The target is a carboxymuconolactone decarboxylase-like domain-containing protein.

Target sequence: MQARMTNPAYVLPGAMKGIGTLFQAIGEGGLRQDVAEIVGLRASQINGCGACVHGHTANLRKAGVSEERIAAVAAWRHAPFFSDAERAALKLTEAMTRLSDLSEESVPDALWDEVADHFDEKEISALILTVSVTNMFNRINTTIKEPAGTTWG

Starting nanobody binder, numbered sequentially along the chain: QVQLVETGGGLVQPGGSLRLSCTASGFDFSKYFMNWVRQAPGKGLEWLSGIEGKTGEAYYADSVKGRFTISRDNAKNTLYLQMNSLQPDDTAVYFCARPQYYSPLFYLSYWGQGTQVTVSS

Predicted complex (target, then binder):
Amino acid sequence: MQARMTNPAYVLPGAMKGIGTLFQAIGEGGLRQDVAEIVGLRASQINGCGACVHGHTANLRKAGVSEERIAAVAAWRHAPFFSDAERAALKLTEAMTRLSDLSEESVPDALWDEVADHFDEKEISALILTVSVTNMFNRINTTIKEPAGTTWG
Amino acid sequence: QVQLVETGGGLVQPGGSLRLSCTASGFDFSKYFMNWVRQAPGKGLEWLSGIEGKTGEAYYADSVKGRFTISRDNAKNTLYLQMNSLQPDDTAVYFCARPQYYSPLFYLSYWGQGTQVTVSS
Repeated sequence: MQARMTNPAYVLPGAMKGIGTLFQAIGEGGLRQDVAEIVGLRASQINGCGACVHGHTANLRKAGVSEERIAAVAAWRHAPFFSDAERAALKLTEAMTRLSDLSEESVPDALWDEVADHFDEKEISALILTVSVTNMFNRINTTIKEPAGTTWG
Repeated sequence: QVQLVETGGGLVQPGGSLRLSCTASGFDFSKYFMNWVRQAPGKGLEWLSGIEGKTGEAYYADSVKGRFTISRDNAKNTLYLQMNSLQPDDTAVYFCARPQYYSPLFYLSYWGQGTQVTVSS
């Protein structure tokens, strides 16, 4: 199984630079690394990006997140393994990933308030940007058919 | 502040060898998968090789497998690329690069300024 083309970020030299700058900015937000990877995994599951699911799962393992918690992310609503802060982040992630399914209330005020109860302005900025960038990678990798399990580390 | 500095580039004849070095600072080098990437004139970026921080497990693009060897010295915060059997189409700027922890493997956030390798008679 092979990708149908070289990743666009390698084909267009400025794209990799822009992605790098964006991740540096995200890092300034102070969002916990395990939260960032949990929301990355969830968005990737919804969008069906096998390469992204594999990568976020590997990063969660490296961060010391238990296999029980990793396996439960896909069905987190009925799993008692997530804090209220993590549940708020997951709710936001699902809403942001499914924007096309909703119109005026993709992210309702009640959801915003729940997120704001757990994260400060910098953390929320990092959270929103992390989910947005993950969705971008999901689109790129699924479009080029990037296979799961490419062993780049 | 993350900093990567490549050295060891130069002019070499076809069939020759070069060893590139990359000195890292500003982060825990031993934690990160490290990469070599090149950009040939008029072309995009080409990932060449990567190496795991803890295990030292190495990976290669098909285009360089058997000719290039990646290695690292975590005590010296240094990444290496031994390049053998160089040909004119290996002419490029060679970059040392580190991924962002939150991203899929292919997205490399930190880059050195690069070192020029020129293979010609």

All structures and outcomes here are computed predictions about the binding interface, not measurements.

Round 1 changes S to A at position 109, in CDR3, where the serine grazes target G20 and F23. My budget only covers variants predicted to bind better. Does this one qualify?

Prediction: It qualifies; modelled binding rises sharply, and this variant becomes the template for further mutations. A109 rests against target F23, and its backbone hydrogen-bonds to target Q24. A nonpolar methyl probably suits the aromatic ring better than a hydroxyl does.

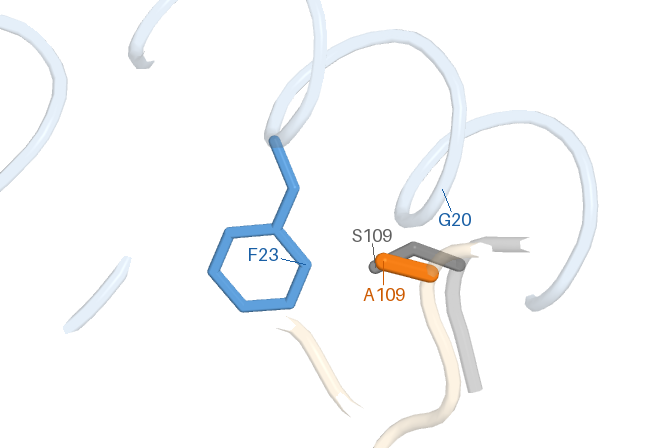
S to A at position 109, with the old side chain gray, the new one orange, and target G20 and F23 blue. In every panel, a dashed line is a polar contact in that particular model; the text goes by what most predictions agree on, which may be fewer bonds.

Round 2 changes K to D at position 54, a CDR2 site with no steady target contact. Does this enhance predicted binding?

Prediction: Yes, it does, and the mutation joins the template. D54 lightly touches target K62, and binder L108 gains contact with target M16. Replacing a positive charge with a negative one near a lysine plausibly turns repulsion into attraction.

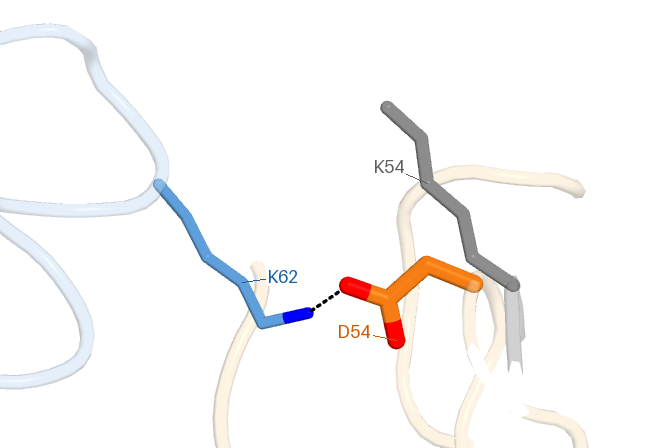
K to D at position 54, with target K62.

Round 3 changes A to H at position 109, where alanine contacts target F23 and Q24. What would you expect?

Prediction: Expect much weaker binding; the template keeps alanine. Histidine meets target G20, F23 and Q24 and hydrogen-bonds to the G20 backbone, but binder Y107 loses target F23 and binder L108 loses target M16. The larger ring seems to displace its neighbours.

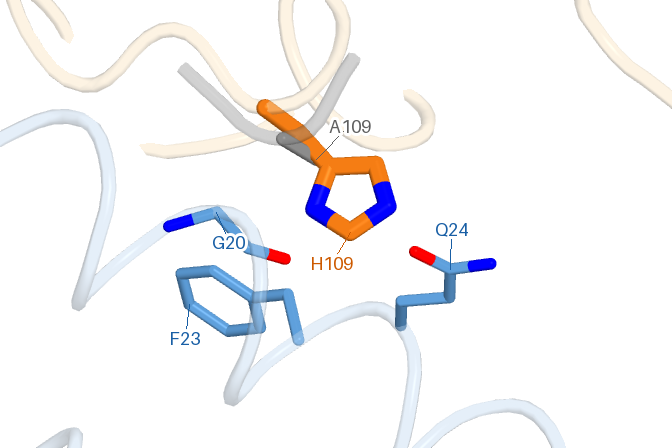
A to H at position 109, with target G20, F23 and Q24.

Round 4 changes Y to F at position 107. This CDR3 tyrosine hydrogen-bonds to target N7 and N141 and nestles among N7, A9, M16, I19, F23 and F137. Would skipping this variant mean missing a better design?

Prediction: No, drop it; computed binding declines. Phenylalanine keeps most of the packing but loses the hydrogen bonds and target F23. The hydroxyl probably anchors the ring to the polar part of a largely hydrophobic site.

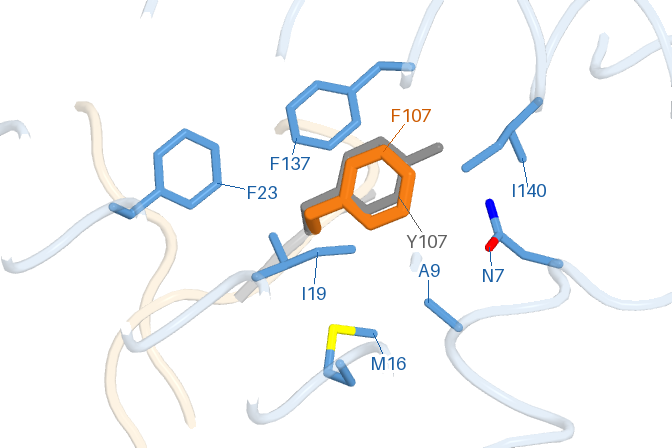
Y to F at position 107, with target N7, A9, M16, I19, F23 and F137.

Round 5 changes Y to L at position 107, replacing the same tyrosine held by target N7 and N141. Is predicted binding unaffected?

Prediction: No, it would drop steeply, so tyrosine stays. The variant cannot be placed reliably on the target. Leucine lacks both hydroxyl and ring, which suggests hydrophobicity alone is insufficient here.

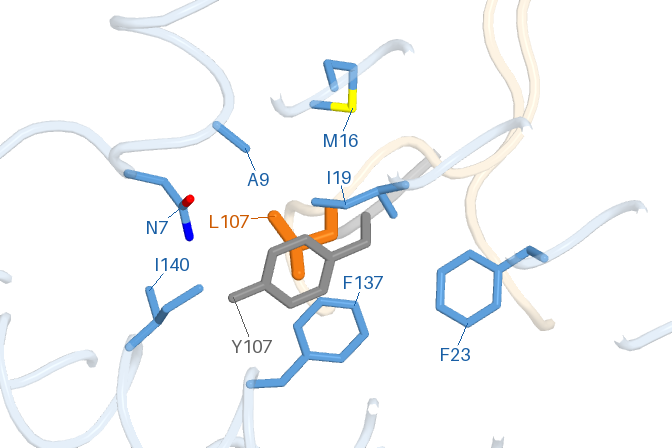
Y to L at position 107, with target N7, A9, M16, I19, F23 and F137.

Round 6 changes D to F at position 54, beside target K62, and A to R at position 109, against target F23 and Q24. So if I introduce both, does modelled binding go down?

Prediction: Yes, it drops heavily, and neither is kept. No dependable pose emerges. Arginine may crowd position 109, and phenylalanine removes a potentially useful charge, but their effects cannot be separated.

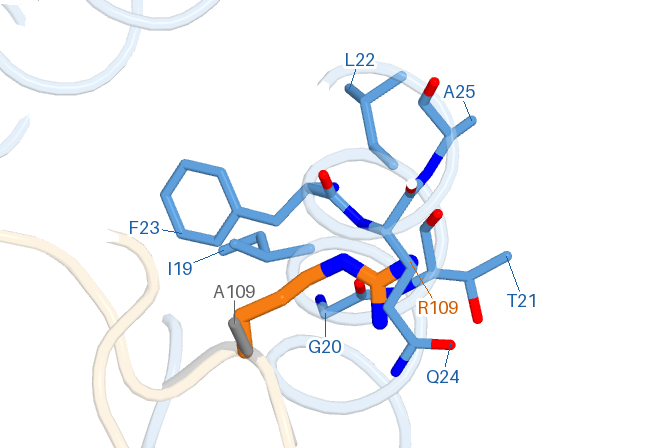
A to R at position 109, laid onto the template's pose near target G20, F23 and Q24.

Round 7 changes P to G at position 104, where the CDR3 proline leans on target W152. Does it earn a place in a budget reserved for improvements?

Prediction: It doesn't; expected binding falls a long way, and proline stays. The variant's placement is uncertain. Glycine removes a packing surface and frees the backbone, which may cost the loop its shape.

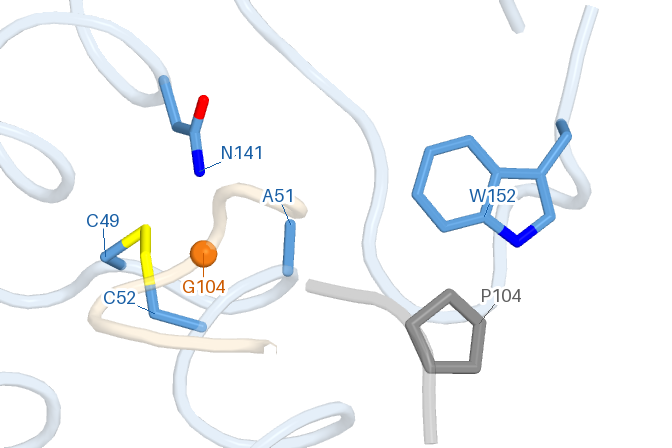
P to G at position 104, laid onto the template's pose near target C49, A51, C52, N141 and W152.

Round 8 changes D to E at position 54, which brushes target K62, and Y to N at position 101, in CDR3 against target Q33 and E37. Does the pair enhance computed binding?

Prediction: No, it reduces it, and the template stands. N101 hydrogen-bonds to target Q33 and E37 and touches N59, while binder E54 finds no steady partner. Binder Y107 and L108 both lose target M16. The new bonds may not repay the lost packing, though either mutation could be responsible.

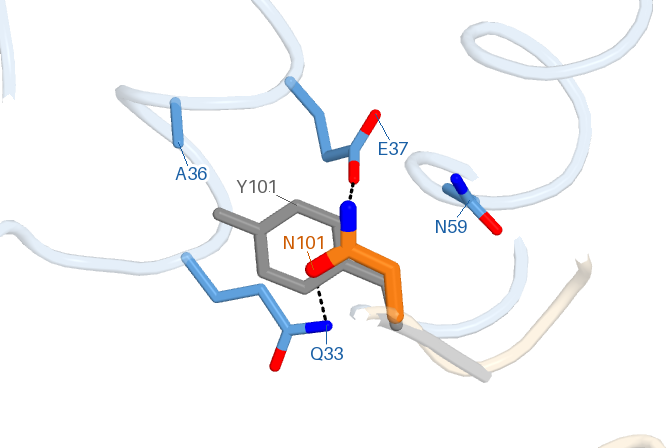
Y to N at position 101, with target Q33, A36, E37 and N59.

Round 9 changes L to T at position 105 and L to V at position 108. These CDR3 leucines touch target G55 and M16, respectively. What should I expect?

Prediction: Expect far weaker binding; neither mutation carries forward. There is no trustworthy pose to read contacts from. Both replacements branch close to the backbone, so either might distort the loop.

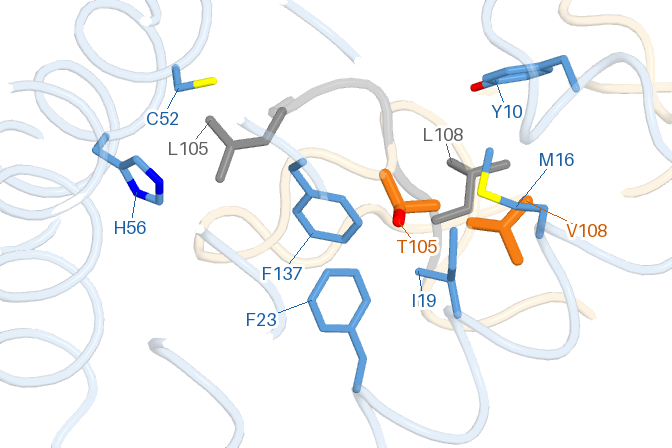
L to T at position 105 and L to V at position 108, laid onto the template's pose near target Y10, M16, C52 and H56.

Round 10 changes F to Y at position 33, in CDR1 against target W152, and L to S at position 105, against target G55. I'm tempted to drop this pair. Would I miss a better design?

Prediction: Yes, keep it; it is predicted to bind better and becomes the template. Y33 only skims target W152, and binder S105 has no steady contact. However, binder S103 gains a hydrogen bond to the backbone of target N59, and framework L45 meets target P13, while binder Y107 and L108 lose target M16. CDR3 may settle more favorably, but neither mutation can be credited alone.

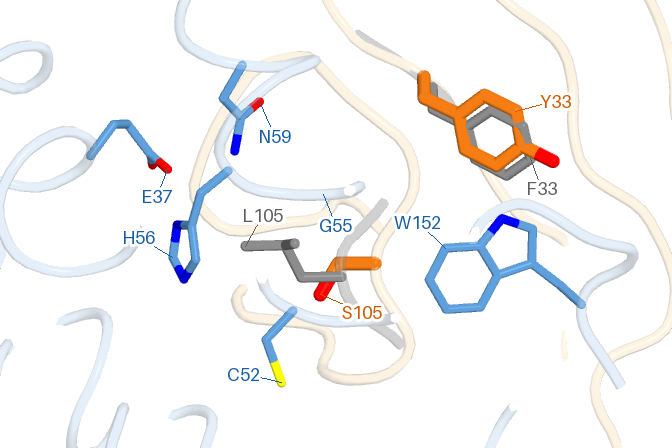
F to Y at position 33 and L to S at position 105, with target G55, H56, N59 and W152.

Round 11 changes F to G at position 106. This CDR3 residue lies against target E146, and its backbone hydrogen-bonds to target Y10. Is it true that modelled binding would be unaffected?

Prediction: No, it would fall greatly, so phenylalanine stays. Glycine just grazes target W152, and the binder shifts. New contacts form with target K17, G55 and N59, but binder E52 loses its salt bridge to target K62. The ring probably braces the loop.

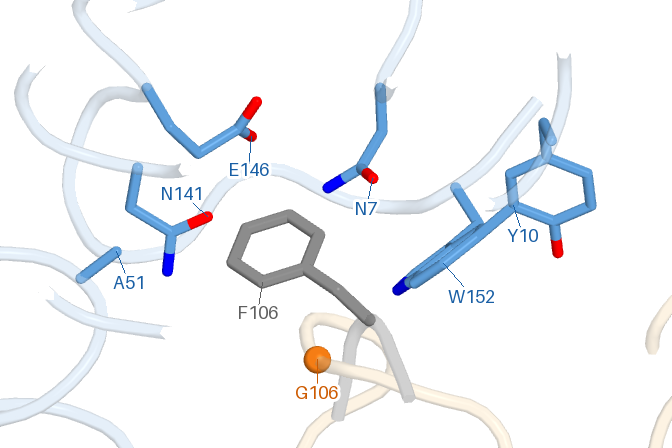
F to G at position 106, with target Y10, E146 and W152.

Round 12 changes Y to T at position 101, where tyrosine now spans target Q33, E37, N59 and A63. If I introduce it, does predicted binding go down?

Prediction: Yes, it drops, and the template is unchanged. Threonine hydrogen-bonds to target N59, but binder Y102 and S103 each lose a hydrogen bond to that residue. A short polar side chain apparently cannot replace the ring's broad packing.

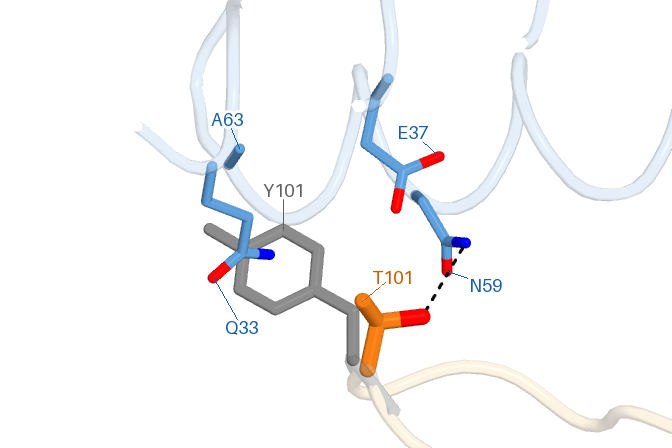
Y to T at position 101, with target Q33, E37, N59 and A63.

Round 13 changes L to A at position 108, where leucine now lightly touches target Y10, M16, G20 and F23. I can only afford improvements. Does it qualify?

Prediction: It doesn't; computed binding falls sharply, and leucine stays. The binder moves, leaving alanine grazing target E37 and N59, and binder E52 and D54 lose their salt bridges to target K62. Leucine's light contacts don't explain so large a loss; it may support the fold of CDR3.

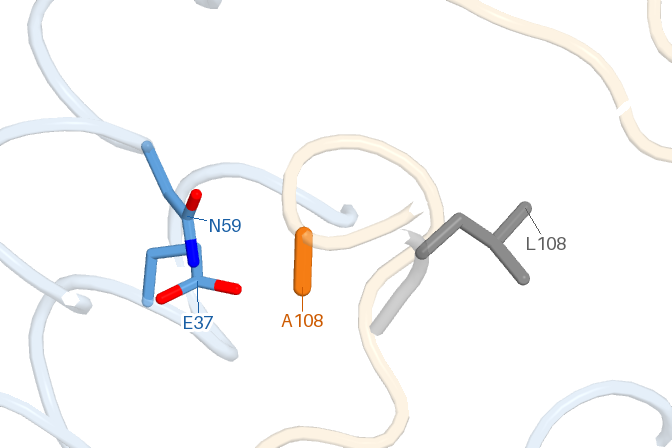
L to A at position 108, with the old binder laid onto the new pose near target E37 and N59.

Round 14 changes Y to F at position 101, against target Q33, E37, N59 and A63, and P to E at position 104, against target W152. Does this variant enhance modelled binding?

Prediction: No, it greatly reduces it, and both are discarded. In a shifted pose, F101 keeps most of tyrosine's contacts, while E104 loses target W152 and scarcely reaches T150. Round 7 makes losing proline the likelier cause, though this pair does not isolate it.

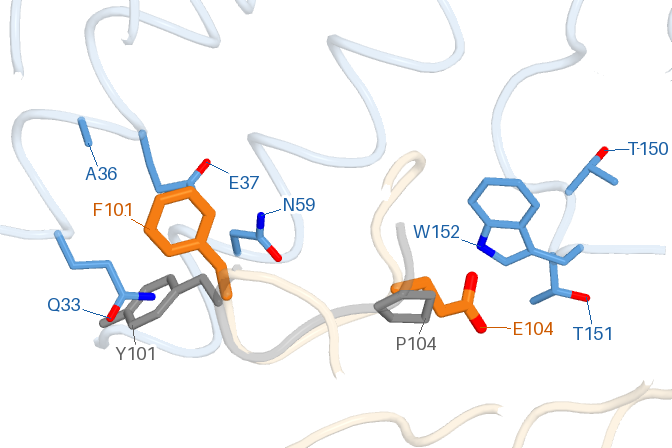
Y to F at position 101 and P to E at position 104, with target Q33, E37, N59, T150 and W152.

Round 15 changes Y to K at position 101, again replacing the ring that spans target Q33, E37, N59 and A63. What would you expect here?

Prediction: Expect much weaker binding; tyrosine remains. Lysine retains only target Q33. Binder Y33 and Y59 gain contacts with target T151, but the salt bridges to target K62 disappear. Lost packing probably matters, and the added positive charge may upset those bridges.

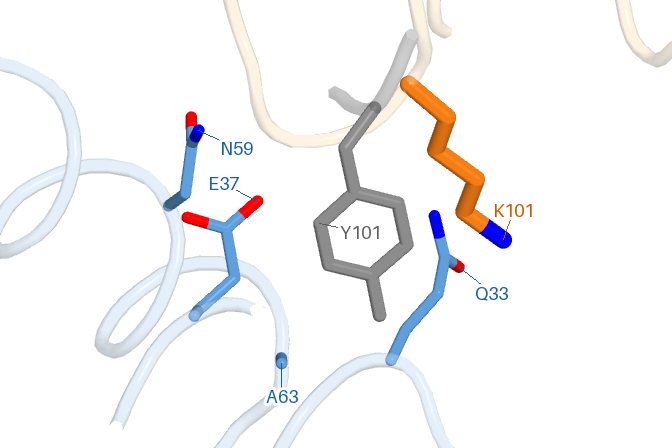
Y to K at position 101, with target Q33, E37, N59 and A63.

Round 16 changes P to Q at position 104, against target W152, and Y to L at position 107, which bonds to target N7 and N141 amid A9, I19, F23 and F137. Would leaving this pair out cost me a better design?

Prediction: No, drop it; predicted binding declines steeply. Q104 hydrogen-bonds to the backbone of target T150, while binder L107 touches target M16 and F137 without tyrosine's hydrogen bonds. Given rounds 5 and 7, both mutations may contribute.

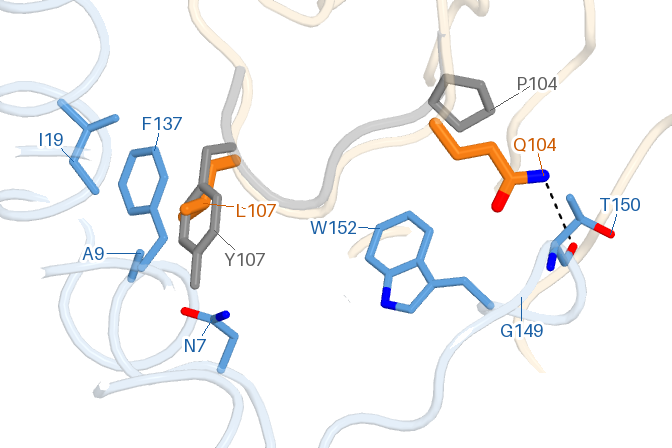
P to Q at position 104 and Y to L at position 107, with target N7, I19, F137, T150 and W152.

Which design comes out best?

The round 10 template, which is predicted to bind far better than the start. It carries F to Y at position 33, K to D at position 54, L to S at position 105 and S to A at position 109.

Final sequence: QVQLVETGGGLVQPGGSLRLSCTASGFDFSKYYMNWVRQAPGKGLEWLSGIEGDTGEAYYADSVKGRFTISRDNAKNTLYLQMNSLQPDDTAVYFCARPQYYSPSFYLAYWGQGTQVTVSS

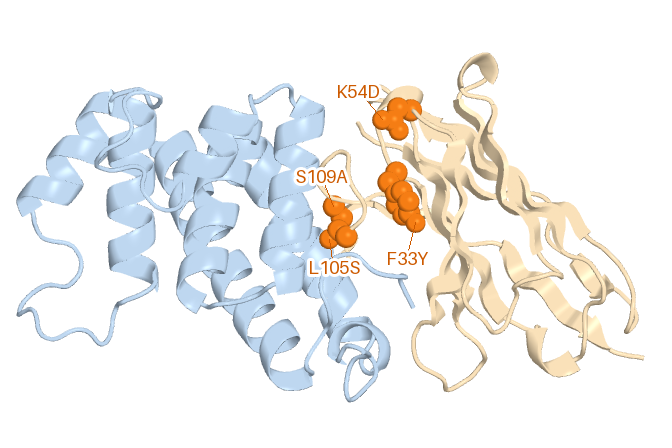
The final complex, with the target pale blue, the binder pale orange and side chains that differ from the start as orange spheres.

What does this target want from a binder?

The predictions favor an interface carried mainly by CDR3. They favor tyrosine at 107, with its ring in a hydrophobic site and hydrogen bonds to target N7 and N141, a broad ring such as tyrosine at 101, and a small nonpolar residue at 109 against target F23. Binder P104, F106 and L108 appear to hold the loop in shape, while S103 bonds to target A58 and N59. Outside that loop, acidic binder E52 and D54 pair with target K62, and framework L45, W47 and W111 cover target Y10, W152 and M16, respectively. Binder Y33 and S105 are supported only as a pair.

The predictions disfavor lysine at 54 or 101, bulk at 109, replacing proline at 104, and smaller side chains at 106 to 108. They also caution against trading good packing for a new hydrogen bond.